The target is chorismate lyase from Moraxellaceae.

Target sequence: MQNQPMPPKIFSHLPNELHHTKLASWLVANGSLTAKIEQFSAQKLIVKPTFEGRQMLTLPEIKQLQLPMRPHSAWVRESLLFGKAGESAWIKARSVFGFHILSGKGRKLANLGQCPIGYVIFARPCAVLVNRHYQLTADGWQRQSVYRWYGKHLLISEIFLSDFVDKYLS

Starting nanobody, numbered sequentially along the chain: DVQLVESGGGLVQPGGSLRLSCAASESLSRIPNVAWYRQGPGEQRELVAVITRYGRARYADSVKGRFTISRDNAKNMVYLLMSNLRPEDTAVYYCNRSESSPWGQGTQVTVSS

Co-folded model of the target and the binder:
Amino acid sequence: MQNQPMPPKIFSHLPNELHHTKLASWLVANGSLTAKIEQFSAQKLIVKPTFEGRQMLTLPEIKQLQLPMRPHSAWVRESLLFGKAGESAWIKARSVFGFHILSGKGRKLANLGQCPIGYVIFARPCAVLVNRHYQLTADGWQRQSVYRWYGKHLLISEIFLSDFVDKYLS
Amino acid sequence: DVQLVESGGGLVQPGGSLRLSCAASESLSRIPNVAWYRQGPGEQRELVAVITRYGRARYADSVKGRFTISRDNAKNMVYLLMSNLRPEDTAVYYCNRSESSPWGQGTQVTVSS
Repeated sequence: MQNQPMPPKIFSHLPNELHHTKLASWLVANGSLTAKIEQFSAQKLIVKPTFEGRQMLTLPEIKQLQLPMRPHSAWVRESLLFGKAGESAWIKARSVFGFHILSGKGRKLANLGQCPIGYVIFARPCAVLVNRHYQLTADGWQRQSVYRWYGKHLLISEIFLSDFVDKYLS
Repeated sequence: DVQLVESGGGLVQPGGSLRLSCAASESLSRIPNVAWYRQGPGEQRELVAVITRYGRARYADSVKGRFTISRDNAKNMVYLLMSNLRPEDTAVYYCNRSESSPWGQGTQVTVSS
């Protein structure tokens, strides 16, 4: 039936409606979102961790990381990122990385506390973007980025929250 | 916390219009975003439209140009005006502030001749 409702849209290219917006340049930007926020706001990023620990991956995360289609767990860090003191959060972030990174050269990722992950993965060695997808959520536009770091893949999902976008990037 | 209750669904012919309502139990102005979702038979729930506290609206591609979301903070109401309805718009429609918030019962929209 060609008229059945379509499943939720995930875009591998920036949707046309976002072209020519200030948000577009943020969604497609390479490198550290932390650095971009701090340059834009002229303040240090404030990170509020909301979850950190072992978690079962969602099916989309398994697919994006190109893992075998069976249950997987990983180390997950969820945070709110504040670009300016006294404002609501600008970004809602979720980072997913495998335990093999945590037992080796990437072990500091398990002990970040309030340190932005971008200070670590975009230092030396610098994580390299593999691919990115975009999706509209109720909270705002989300980008989902797969990086290669120390030869392993990790996934960083960032929702650009509507208060931030409406105030600064509209 | 704030409860959101859907209403206004019904049976409509293709090309017809309906307005769905979402009533908030408390001050809507404290909720940054309200969204409409829909779930068709055998389908996953999908985002249809979202409206921010500043009145900026965003739409799924499948409904752009046909649906209009609006909010009236003074009346604690969010509306979804659906025009030029098609059979594929048949679904249970839900309003919610996020996918992680509890879902209401929804309101059924059926587009059939």

All structures and effects described here come from a structural model: they are plausible predictions that no experiment has checked.

## Mutant 1: Y59L

With the starting nanobody as the baseline, what does Y59L in CDR2 do? It is predicted to be neutral, so the baseline stays. The binder's Tyr59 only grazes the target's Glu17 and Leu136, and leucine makes no lasting contact. The aromatic ring seems to contribute little.

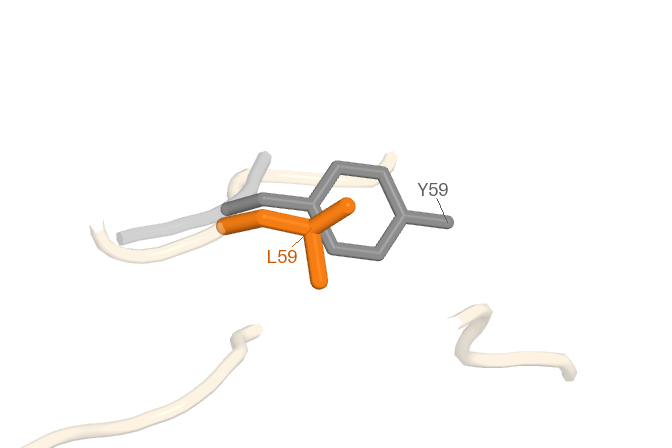
Y59L, with no target residue near enough to draw; close-ups show old side chains in gray, new ones in orange and target residues in blue. These views use one predicted model apiece and draw its polar contacts as dashes; the text counts only contacts that most of the models share.

## Mutant 2: T52Q/R58T

How does the CDR2 pair T52Q/R58T fare? Predicted binding is much weaker, and both are dropped. In the baseline, Thr52 rests against the target's Ser162 and hydrogen-bonds to Asp166, while Arg58 lies on Leu136 and forms a salt bridge with Asp166. The model cannot place the mutant reliably. Glutamine may be too long, or threonine too short, but their effects cannot be separated.

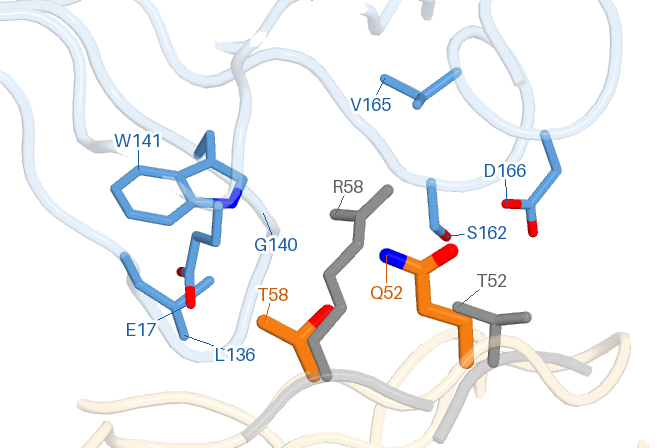
T52Q/R58T, with target residues including Leu136, Ser162 and Asp166.

## Mutant 3: A35W/Y59F

What happens with A35W in CDR1 and Y59F in CDR2? The mutant falls far behind in the prediction and is set aside. Ala35 and Tyr59 make only glancing contacts, the former with the target's Ala138, and the mutant has no dependable binding position. Tryptophan's bulk could crowd the loop around Ala138, though this pair alone cannot show that.

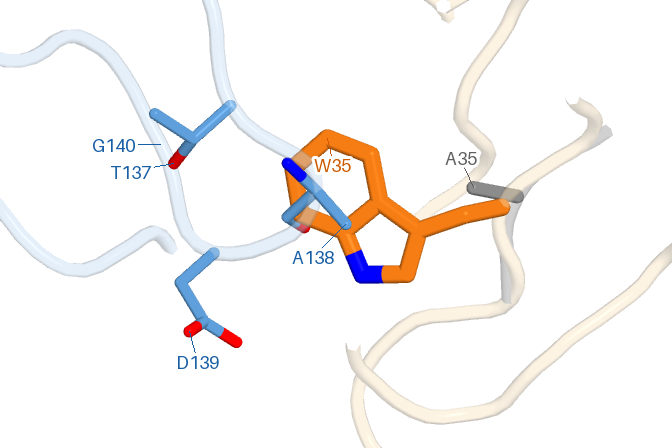
A35W laid onto the baseline's pose, with target residues Thr137 to Gly140.

## Mutant 4: R53E/S98Y

What about R53E in CDR2 with S98Y in CDR3? The pair is predicted to be strongly deleterious and is not kept. Arg53 forms a salt bridge with the target's Asp163, whereas Ser98 has no regular partner. The model settles on no clear complex for the mutant. Glutamate would face Asp163 with a like charge, a plausible cause, although the larger tyrosine may also matter.

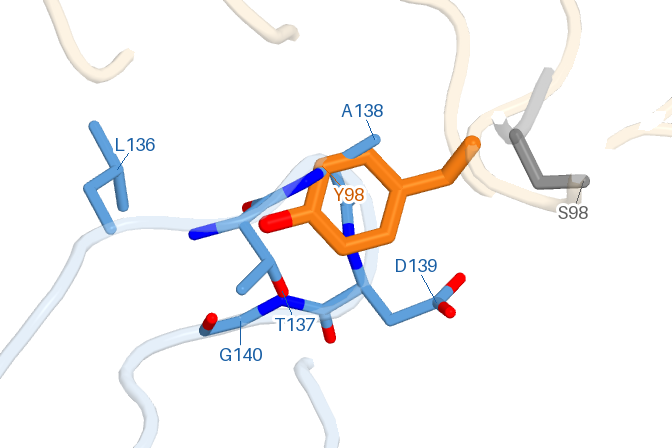
S98Y laid onto the baseline's pose, with target residues Leu136 to Gly140.

## Mutant 5: T52S/Y54K

How does T52S/Y54K in CDR2 compare? It is predicted to bind much better and becomes the baseline. Ser52 keeps threonine's hydrogen bond to the target's Asp166 but no longer presses against it or Ser162. Lys54 lies against Asp166 as tyrosine did, now bringing a positive charge to an acidic patch.

Elsewhere, the binder's Asn33 settles against Ala138 and Asp139 and its Gln44 meets Met6, while its Arg56 loses a hydrogen bond to Ser170. Better charge matching and a slightly different fit may both contribute, and neither substitution can take the credit alone.

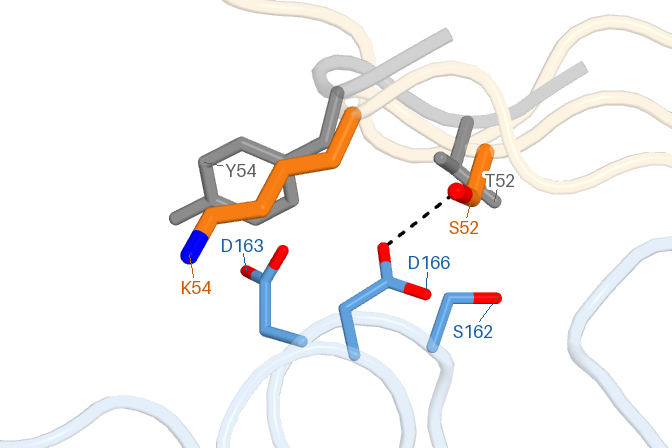
T52S/Y54K, with the target's Ser162, Asp163 and Asp166.

## Mutant 6: R53K

What follows from R53K, which exchanges one basic CDR2 residue for another? Predicted binding is far weaker, so Arg53 stays. Arginine pairs with the target's Asp163, and with lysine the model finds no convincing way to dock the binder. Positive charge alone is apparently insufficient. Arginine's longer reach and its flat guanidinium group, well suited to gripping a carboxylate, may be needed.

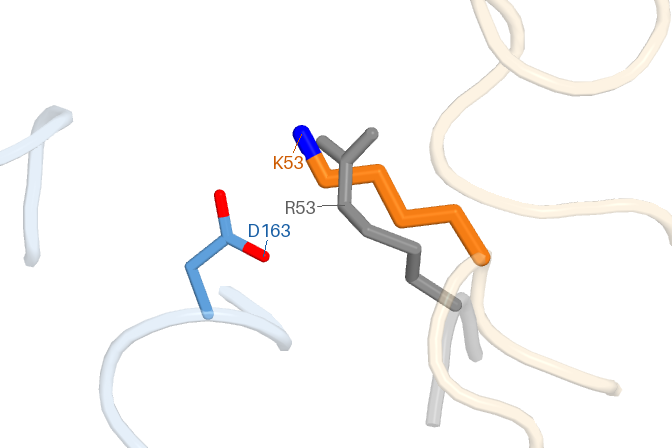
R53K, with the target's Asp163.

## Mutant 7: A35V/S100N

What is the effect of A35V in CDR1 with S100N in CDR3? The pair is predicted to be beneficial, and both enter the baseline. Val35 fits against the target's Ala138, which alanine only skimmed. Asn100 brushes Gln4, where serine had no consistent contact. Meanwhile, the binder's Asn33 loses its backbone hydrogen bond to Ala138 and its packing with Ala138 and Asp139. Valine may fill a small gap that could not hold tryptophan, but it is not tested alone.

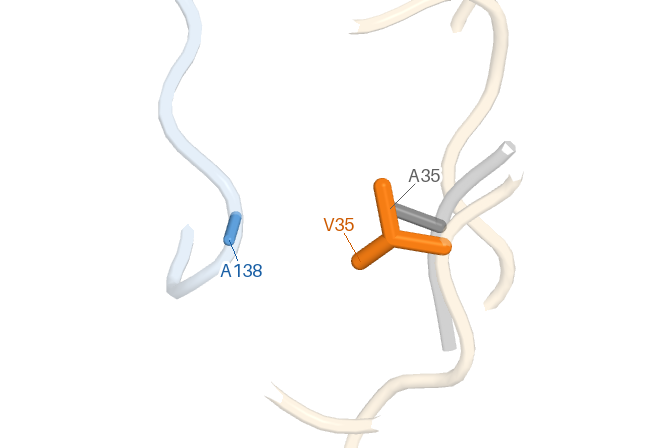
A35V, with the target's Ala138.

## Mutant 8: R58M

How does R58M in CDR2 perform? It comes out far ahead in the prediction and is carried forward. In the current baseline, Arg58 lies on the target's Leu136 and hydrogen-bonds to Ser162. Methionine gives up that bond but nestles against both Leu136 and Trp141. The binder's Leu47 also gains contact with Leu136, and its Asn33 gains hydrogen bonds to the backbone of Ala138 and Asp139. This hydrophobic patch seems to prefer a long, flexible, nonpolar side chain to a charged one.

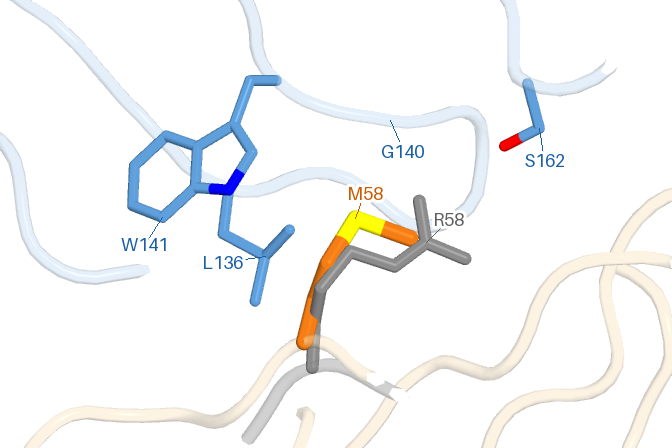
R58M, with the target's Leu136, Gly140, Trp141 and Ser162.

## Mutant 9: S52Y/E99M

Where does S52Y in CDR2 with E99M in CDR3 lead? The mutant is predicted to bind far worse and is discarded. Ser52 hydrogen-bonds to the target's Asp166 and Glu99 sits against Pro5, but the mutant's placement is too uncertain to assign contacts. Tyrosine may not fit in serine's space, although methionine could share the blame.

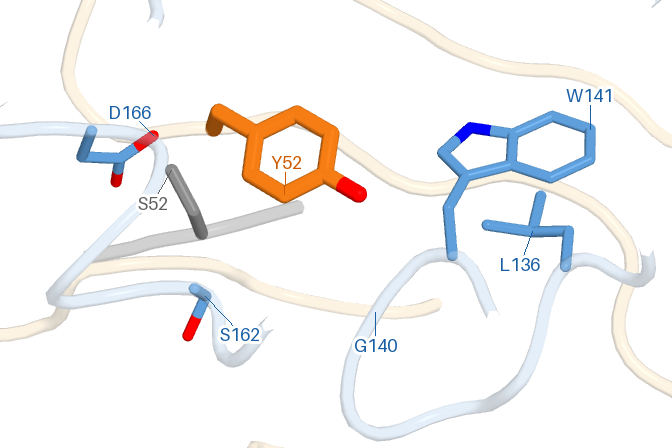
S52Y, with target residues including Trp141, Ser162 and Asp166.

## Mutant 10: S52H

What does S52H do by itself? It is predicted to be strongly deleterious, and Ser52 remains. The baseline's hydrogen bond to the target's Asp166 gives way to a complex the model cannot resolve. Histidine can also donate hydrogen bonds, so size or geometry is the likelier problem. That reading fits the glutamine and tyrosine mutants here too.

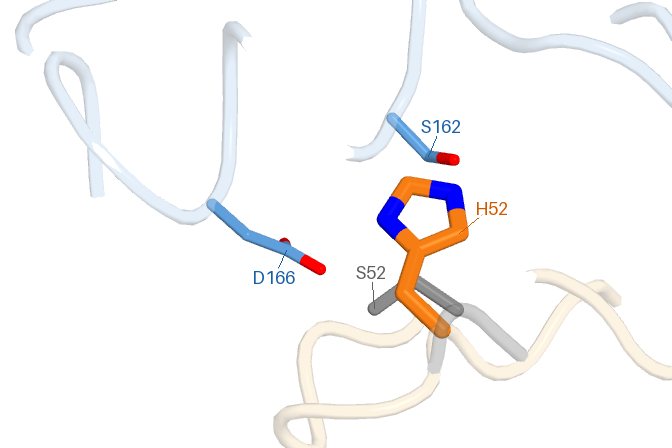
S52H, with the target's Ser162 and Asp166.

## Mutant 11: Y59F

How does Y59F fare alone? Predicted binding is essentially unchanged, and the baseline stands. Phenylalanine grazes the target's Glu17 and Leu136 just as tyrosine does, and the binder's Val50 loses contact with Ala138 at no evident cost. The hydroxyl seems dispensable. This points toward A35W as the trouble in mutant 3, although the baseline has since changed.

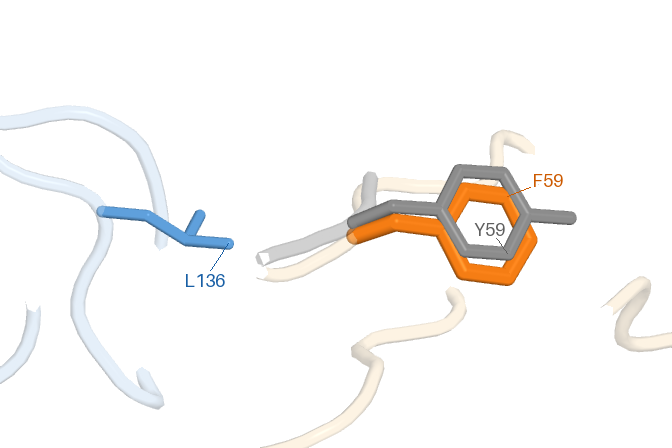
Y59F, with the target's Leu136.

## Mutant 12: Y59N

And what of Y59N, with a small polar side chain? The prediction is neutral, so Tyr59 is retained. Asparagine makes the same faint contacts with the target's Glu17 and Leu136. Aliphatic, aromatic and polar residues all perform alike here, as expected at the edge of an interface.

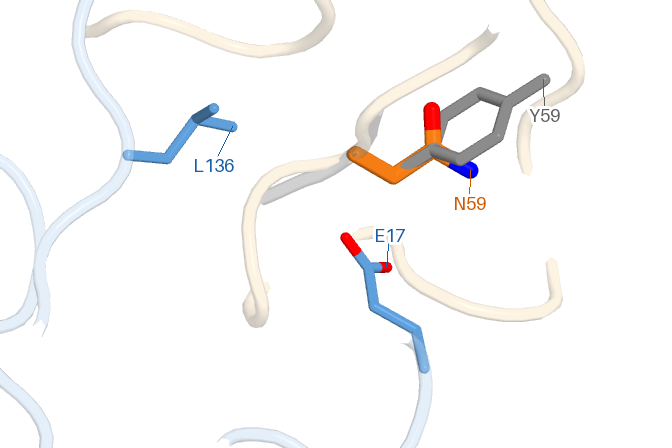
Y59N, with the target's Glu17 and Leu136.

## Mutant 13: V50T/R53G

What results from V50T/R53G in CDR2? The pair lands far behind in the prediction and is not adopted. Val50 sits against the target's Leu136 and Ala138, which the more polar threonine only skims, along with Thr137. Gly53 loses the salt bridge to Asp163 and merely brushes Asp166.

The binder's Leu47 gains contact with Ala138, but Met58 leaves Trp141, and the hydrogen bonds from Asn33 to Asp139 and from Arg56 to Ser162 disappear. Losing Arg53 could suffice, given R53K, so threonine's own cost is unknown.

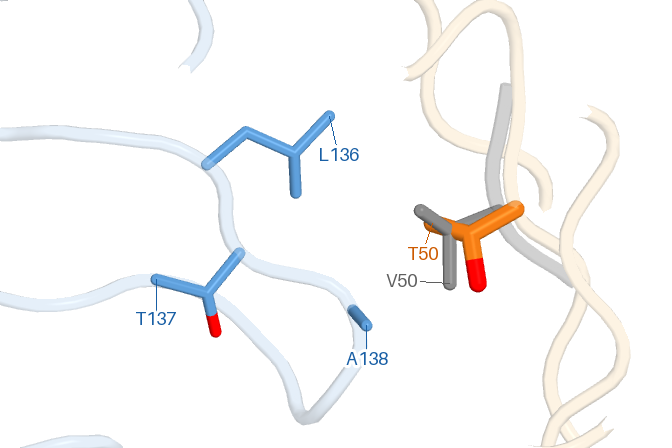
V50T, with the target's Leu136, Thr137 and Ala138.

## Mutant 14: S52G/K54H

How does the CDR2 pair S52G/K54H do? Predicted binding is weaker, so the baseline holds. Without a hydroxyl, Gly52 loses the hydrogen bond to the target's Asp166 and only grazes Ser162. His54 still lies against Asp166 but lacks the backbone hydrogen bond seen with Lys54 in this baseline, and histidine is mostly uncharged. The binder's Arg56 also loses its bond to Ser162. Either substitution could loosen the polar network around Asp166.

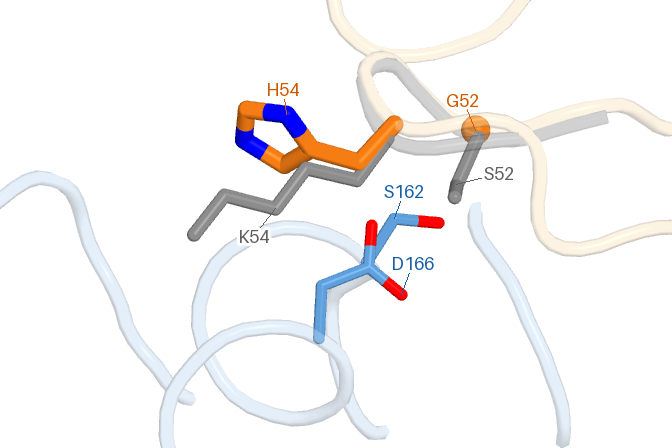
S52G/K54H, with the target's Ser162 and Asp166.

## Mutant 15: R53D/R56Y

What does R53D/R56Y in CDR2 bring? It is predicted to bind much worse, and both arginines stay. Arg53 pairs with the target's Asp163, while Arg56 forms a salt bridge with Asp166, hydrogen-bonds to Ser162 and lies along Val165. No reliable arrangement emerges for the mutant. Removing these salt bridges and placing an acid near Asp163 probably spoils the charge match, though the individual costs are unknown.

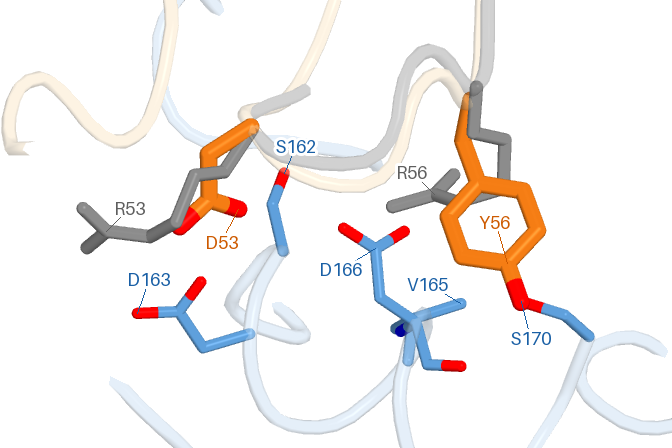
R53D/R56Y laid onto the baseline's pose, with target residues including Ser162, Asp163, Val165 and Asp166.

## Mutant 16: K54E/Y59N

How does K54E/Y59N in CDR2 turn out? It is predicted to be strongly deleterious and is left behind. Glu54 still touches the target's Asp166 but loses the backbone hydrogen bond, while Asn59 keeps tyrosine's faint contacts. The binder's Leu47 gains Ala138, but Arg56 loses its bond to Ser162 and Met58 parts from Trp141. Since Y59N alone is neutral on this baseline, K54E is the likely cause, presumably through repulsion from Asp166.

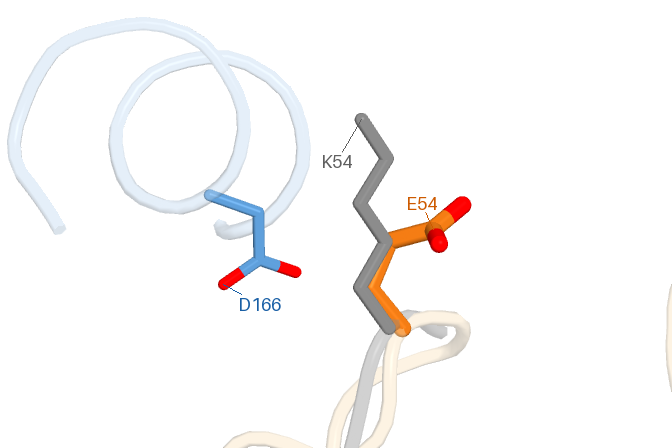
K54E, with the target's Asp166.

## What the predictions favor

The best design carries A35V/T52S/Y54K/R58M/S100N. It is predicted to bind far better than the starting nanobody, with a confidently modelled interface.

Final sequence: DVQLVESGGGLVQPGGSLRLSCAASESLSRIPNVVWYRQGPGEQRELVAVISRKGRAMYADSVKGRFTISRDNAKNMVYLLMSNLRPEDTAVYYCNRSENSPWGQGTQVTVSS

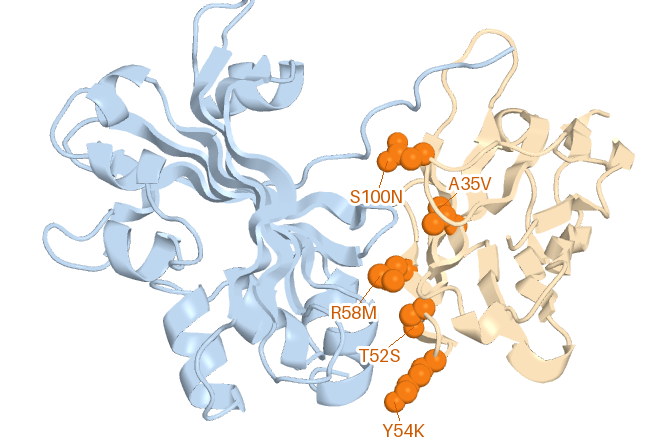
The final complex, with the target in pale blue, the binder in pale orange and side chains that differ from the start as orange spheres.

Against the target's acidic helix around Asp163 and Asp166, the predictions favor a basic CDR2: arginine specifically at 53, together with Lys54 and Arg56. Position 52 appears to need a small side chain with a hydroxyl for Asp166.

Against the target's Leu136, Ala138 and Trp141, they favor nonpolar side chains, most clearly Met58, alongside Val35, Leu47 and Val50. The binder's Asn33 adds hydrogen bonds to the neighboring loop backbone and Ser162. Its framework residues Asp61 and Lys64 pair with Lys9 and Glu17, and Gln39, Gln44 and Arg45 meet the target's N-terminal segment, though none of these is varied.

Binder position 59 tolerates each substitution tried alone but gains nothing. The predictions argue against replacing Arg53, placing acids at 53 or 54, or adding bulk at 52 and, less certainly, at 35.